Designing a minibinder against a DUF465 domain protein

An arginine stands out on the target, a DUF465 domain-containing protein from Myxococcota. It projects from a helix rich in positive charge, and both contacting helices of the starting 71-residue minibinder reach it. All structures and binding outcomes here are computed predictions, not laboratory measurements.

The target sequence, which may be one domain of the protein: MTREATRMSPRRQSMARTRRSSDPEFLMSRLEKKHSKLDSRVSELTERPYLTPAEQMEARRLKKKKLELKDQLRQMRSD

The starting binder: SPPLNLVRWYMRDLEDAIALAREFGMSKESLLDVYDDGEDDLDFVEEHASPGMVRRYKSLLKQVQELIEAQ

The two are predicted to dock like this:
């Protein structure tokens, strides 16, 4: 007879988006994805038999950023 | 706030990449990765950061784009 709405109300959608975007679990997922992307970029560079000096510097930058994200993930998990 | 801390980290990452590219050079492939990654995060930045921070973030992305085009 009556069908249930399959979409969230505008107010509920807004609250869900806000909670989801600032929710620690959502932030952790975002950090994990970023860490995985950095890992892939490092792997792509280091798979080569030879890196130019500029590529060596970029790989070092990416490895540092990877460690920074891992530290952030560790802090969020211990909270 | 945790979301703003992440935005600041994103901005620092772009700043570091730009500085490295200007001082030592960076391949077009690496610059494209930096740009794509930064563009992927723009929605998050726009949601959580002040208008001033958003303007700065977009300015950083434009600088990466200019470095790519200068190749």
């Amino acid at each position: 007879m009556t069908r249930e709405a399959t979409r969230m109300s505008p107010r509920r959608q807004s609250m869900a988006r806000t909670r989801r975007s600032s929710d620690p679990e959502f932030l952790m997922s975002r950090l994990e994805k970023k860490h995985s992307k950095l890992d892939s970029r490092v792997s792509e560079l280091t798979e080569r038999p030879y890196l130019t000096p500029a590529e060596q510097m970029e790989a070092r930058r990416l490895k540092k950023k990877k460690l920074e994200l891992k530290d952030q993930l560790r802090q969020m998990r211990s909270d | 706030s945790p979301p703003l801390n992440l935005v600041r980290w994103y901005m620092r990452d772009l700043e570091d990449a730009i500085a490295l590219a200007r001082e030592f050079g960076m391949s077009k492939e690496s610059l494209l990765d930096v740009y794509d990654d930064g563009e992927d995060d723009l929605d998050f930045v726009e949601e959580h950061a002040s208008p001033g921070m958003v303007r700065r973030y977009k300015s950083l992305l434009k600088q990466v784009q200019e470095l790519i085009e200068a190749q």

That arginine is target R30. The binder's second helix meets it with D41 and F44, while binder D37 pairs with target K34 and K37. The binder's first helix runs from P3, against target S22 and L27, to L20 and F24, against target M57. Each trial alters the parent sequence, meaning the best design so far, and only an improvement is carried forward.

For L20->I + D40->E, predicted binding to the target is lower. In the first helix, isoleucine rests against target M57 and R61 as leucine does. In the second, the longer glutamate turns a marginal contact with target K37 into a salt bridge. Binder L6, however, loses its contact with target R30. Isoleucine branches near the backbone and may suit the helix less well, but the contacts do not clearly explain the decline.

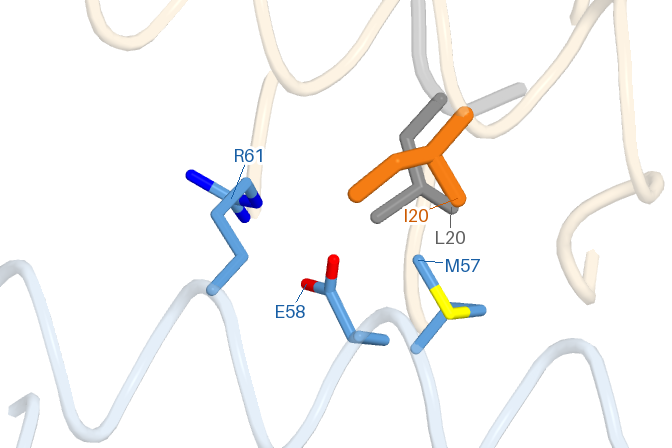
L20->I beside target M57, E58 and R61, with the old side chain in gray, the new one in orange and target residues in blue. Throughout, dashed lines are the polar contacts of just the one model drawn; only those that persist from model to model count as bonds in the text.

Against the parent sequence, D16->V + D37->V + D40->N is predicted to bind more weakly. Binder position 16 trades its salt bridge with target K65 for packing against R61. Position 37 gives up its bridges to target K34 and K37, and position 40 stays at the margin. New bridges form elsewhere, but stripping acids from a binder that faces so many lysines probably costs more than they return.

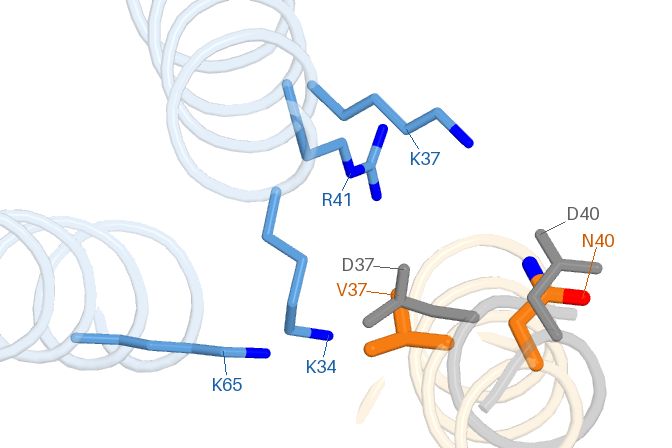
D37->V + D40->N near target K34, K37, R41 and K65.

The next trial is W9->S, and computed affinity worsens. The tryptophan, in the first helix, lies against target K34, L38, K65 and L69 and hydrogen bonds to E68. Serine only grazes target E68. The binder shifts, with its P3 leaving target L27 and its L6 and Y10 losing contacts with target R30. In this parent sequence, the large ring appears to help hold the helix in place.

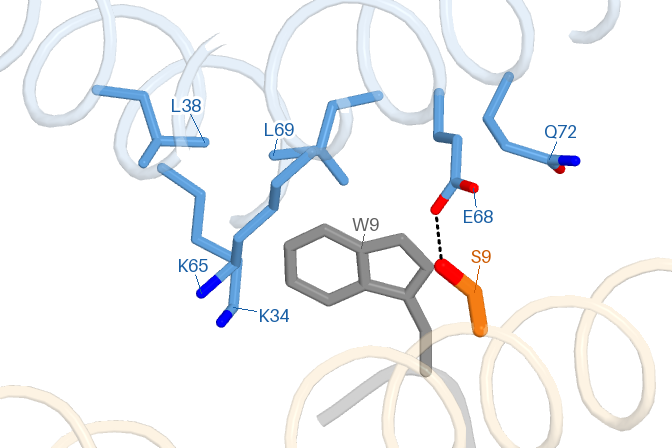
W9->S among target K34, L38, K65, E68, L69 and Q72.

The binder is modified through D16->E + L20->F + F44->Y, and its expected affinity falls sharply. Binder E16 loses the bridge to target K65 and sits near E68, a like charge. Binder F20 keeps the leucine's partners and adds target E58. In the second helix, F44 lies against target F26, L27 and R30, whereas tyrosine contacts S21 and L27. Charge repulsion and a poorly accommodated hydroxyl are both plausible causes.

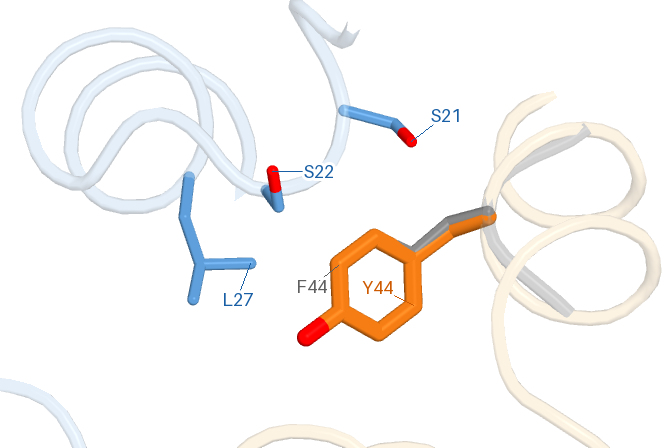
F44->Y with target S21, S22 and L27, the old binder superimposed on the new pose.

For G25->R + M26->H + F44->Y, modelled binding is much lower. In the binder's loop, arginine, like the glycine, scarcely reaches target A54, while histidine keeps the contact with target E58 and adds a hydrogen bond. Binder Y44 again loses target F26 and R30, and binder P3 again leaves target L27. The repeated pattern casts suspicion on the tyrosine, although neither trial tests it alone.

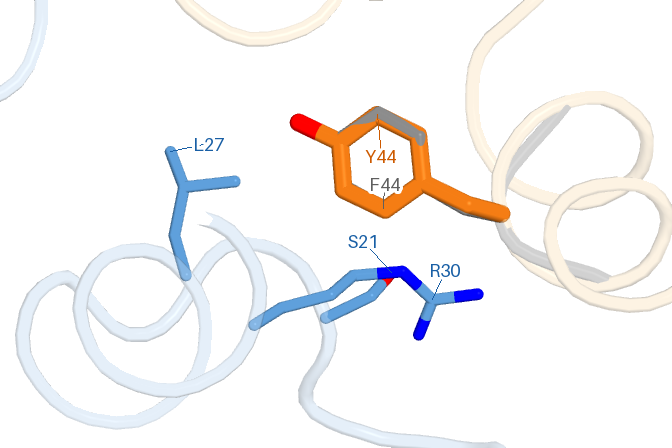
F44->Y with target S21, L27 and R30, the old binder superimposed on the new pose.

Compared with the parent sequence, P3->H + F24->Y + H48->N is predicted to bind more strongly. Binder H3 keeps the proline's contact with target S22 but not L27. At the other end of the first helix, Y24 covers target A54 as well as M57. In the second helix, N48 replaces the histidine's contacts at target S21 and S22 with a hydrogen bond to S22. The pose shifts, bringing binder L6 onto target L27 and binder D13 into a bridge with target K65. The gain may come from this reseating and cannot be assigned to one mutation. All three enter the parent sequence.

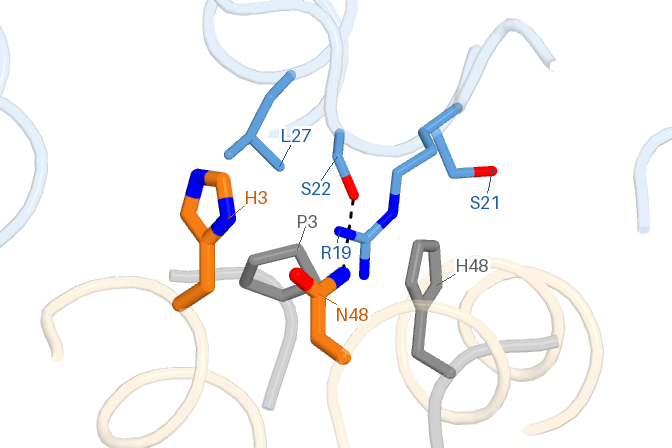
H48->N + P3->H beside target R19, S21, S22 and L27.

Next comes L20->M + E47->K, and predicted affinity worsens. Methionine retains the contacts with target M57 and R61. Binder E47, in the second helix, lies against target R19 and S21 and hydrogen bonds with R19 and S22, whereas lysine makes only a hydrogen bond to S21. A carboxylate accepts hydrogen bonds and complements nearby arginines, and lysine's amino group does neither, so the charge reversal is the likelier cause.

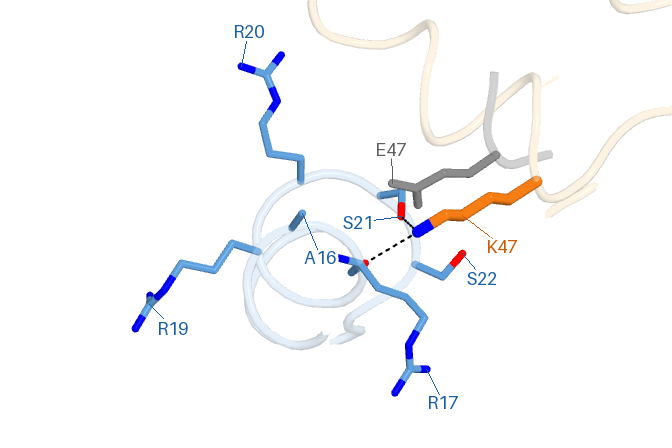
E47->K alongside target R17, R19, R20, S21 and S22.

When the binder is changed through L6->I, its computed affinity falls. This first-helix leucine spans target L27 and L31, while isoleucine reaches only L27. The two side chains are equal in size and similarly hydrophobic, so shape seems to matter here, with leucine's more distant branch giving the better fit.

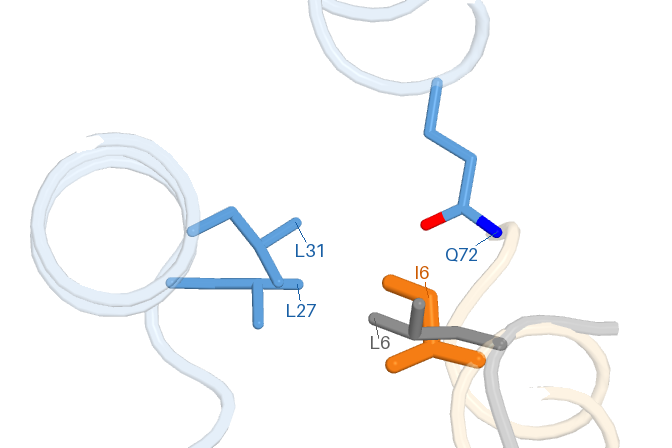
L6->I with target L27, L31 and Q72.

For D13->E + S30->I + D43->R, predicted binding is far lower. In the parent sequence, D13 of the first helix bridges target R61 and K65, while binder S30 and D43 in the second helix hardly meet the target. The variant cannot be placed reliably on the target, so there are no trustworthy new contacts to explain the loss.

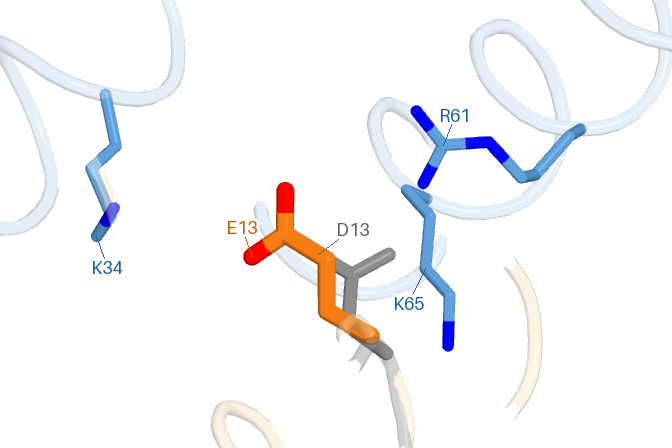
D13->E with target K34, R61 and K65.

Set against the parent sequence, P2->F + D40->E gives stronger predicted binding. Binder P2 has no stable partner, but phenylalanine lies against target Q72, Q75 and M76, extending the interface at the start of the first helix. Binder D40 has only a backbone hydrogen bond with target R30, whereas glutamate packs along R30 and bridges to both R30 and K33. Binder D37 also gains bridges to target R30 and K34. Added buried surface and longer electrostatic reach may both help, though D40->E also appears in the weaker first trial and is no guarantee of a gain. Both mutations are carried forward.

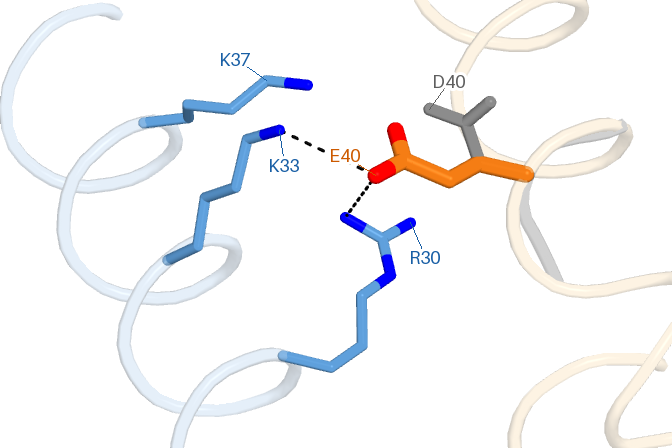
D40->E facing target R30, K33 and K37.

L6->I is tried on this new parent sequence, and expected affinity worsens. Isoleucine again keeps target L27 and loses L31, and now binder F2 also loses target Q72. The same result in two backgrounds strengthens the inference that leucine's shape suits this spot.

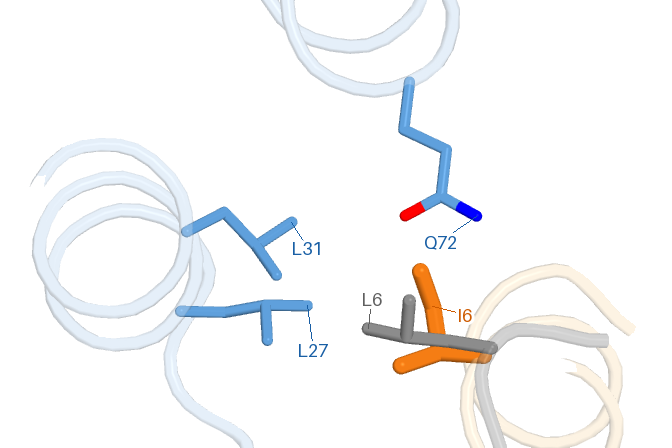
L6->I beside target L27, L31 and Q72.

The binder is modified through W9->S, and its predicted affinity rises. Here the tryptophan lies against target K65, E68, L69 and Q72, with a hydrogen bond to E68. Serine replaces all this with a hydrogen bond to target Q72. Binder D16 gains packing on target R61 and binder D33 a bridge to target K37, but binder L6 leaves target L31, and binder D13 loses its bridge to target R61 and approaches E68.

These mixed changes do not by themselves explain the gain. The same mutation weakens predicted binding in the starting design, so context matters. Perhaps the mutations acquired since then now hold the binder in place, letting a small side chain permit a better overall fit. S9 joins the parent sequence.

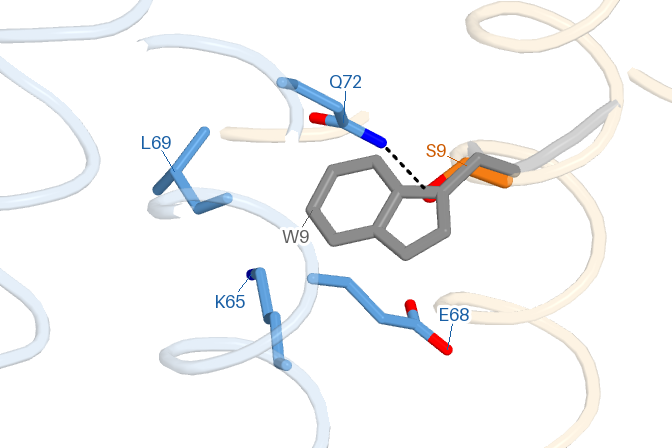
W9->S with target K65, E68, L69 and Q72.

For F2->Y, modelled binding is about steady. Tyrosine keeps the contacts with target Q72, Q75 and M76 and adds a hydrogen bond to the backbone of Q72. The shared ring probably does the useful work, since a new hydrogen bond often just replaces one to water. The parent sequence keeps F2.

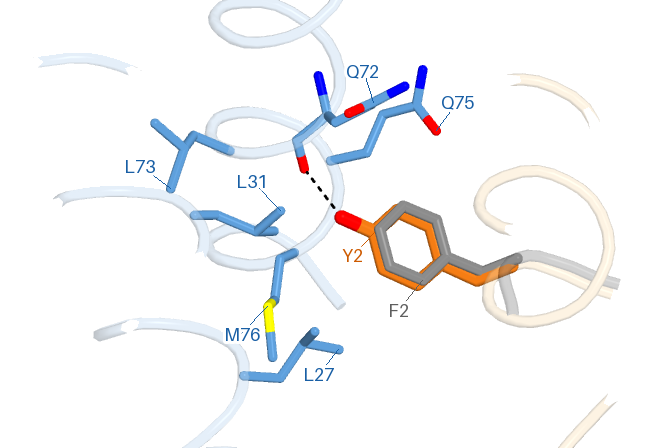
F2->Y against target L27, L31, Q72, L73, Q75 and M76.

Relative to the parent sequence, E40->D + E47->F + N48->L is predicted to bind far more weakly. The shorter aspartate still bridges to target R30 but loses K33. Binder F47 rests on target S22 without the glutamate's hydrogen bonds, and binder L48 only brushes S22, where asparagine forms a hydrogen bond. This polar patch seems poorly served by hydrophobic side chains, though their effect cannot be separated from that of shortening position 40.

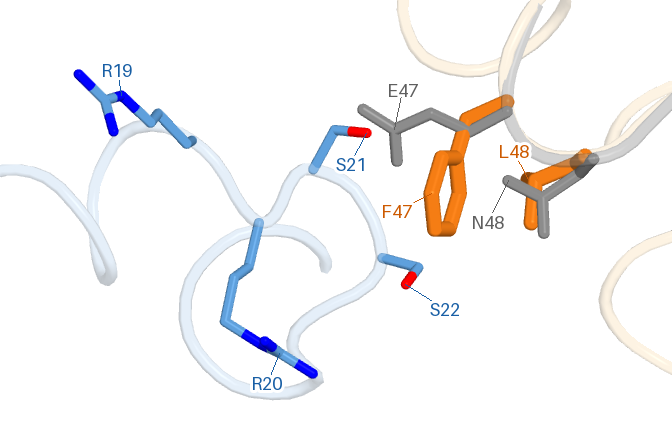
E47->F + N48->L near target R19, R20, S21 and S22.

With S9->K, computed affinity is roughly maintained. The serine's hydrogen bond to target Q72 gives way to packing and a salt bridge with target E68. One polar interaction apparently substitutes for another, and the parent sequence keeps S9.

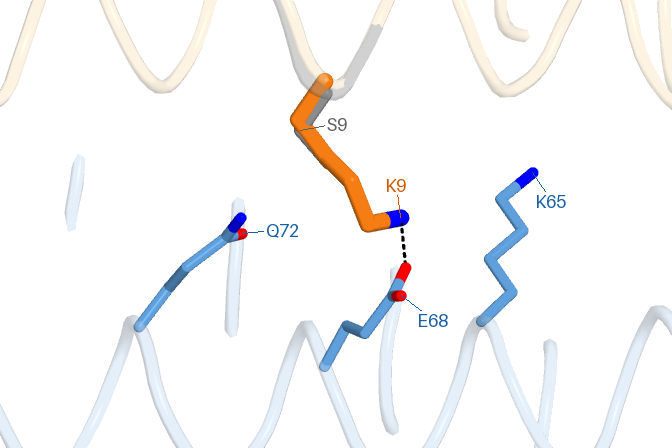
S9->K with target K65, E68 and Q72.

The binder is changed through D33->E, and its expected affinity holds about steady. Either acid at this second-helix position bridges to target K37, suggesting that the flexible lysine accommodates both lengths. D33 stays.

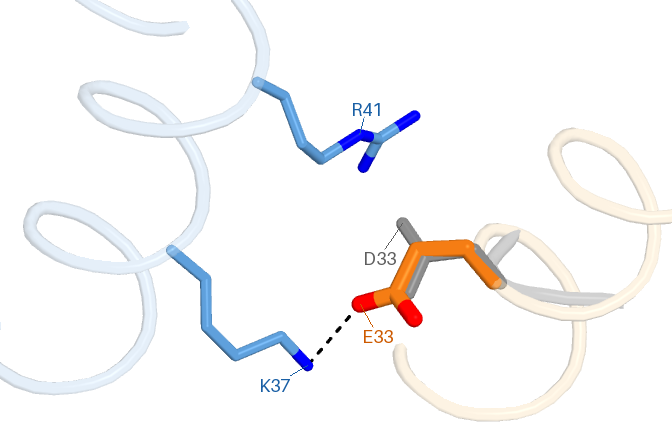
D33->E beside target K37 and R41.

The best design overall carries P2->F + P3->H + W9->S + F24->Y + D40->E + H48->N. It is predicted to bind far better than the starting binder, and its interface is modelled with confidence.

Its sequence: SFHLNLVRSYMRDLEDAIALAREYGMSKESLLDVYDDGEEDLDFVEENASPGMVRRYKSLLKQVQELIEAQ

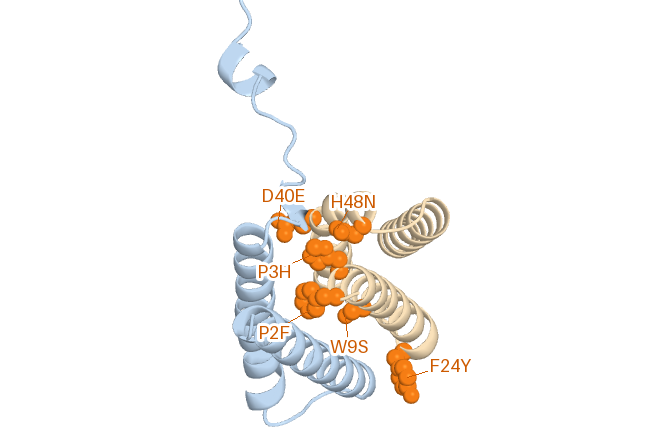
The whole final complex, with the target in pale blue, the binder in pale orange and side chains that differ from the start as orange spheres.

The predictions favor a binder whose second helix presents acids to the target's basic face. Binder D33, D37, E40 and D41 together pair with target R30, K33, K34, K37 and K65. Glutamate gives extra reach at position 40, while either acid serves at 33. Farther along, binder F44 covers target L27, and polar side chains at binder positions 47 and 48 hydrogen bond to target S22.

Along the first helix, the predictions favor packing: an aromatic ring at position 2 against target Q72, Q75 and M76, leucine at 6 against target L27, and binder L20 and Y24 around target M57. Binder D13 and D16 lie by target K65 and K64. Position 9 depends on its surroundings, favoring tryptophan over serine in the starting design but accepting serine or lysine in the final one.

The clearest mutation to avoid is isoleucine at binder position 6. On the less direct evidence of combined mutations, the predictions also disfavor tyrosine at 44, removing the acids at 16 and 37, lysine at 47, and hydrophobic side chains at 47 and 48.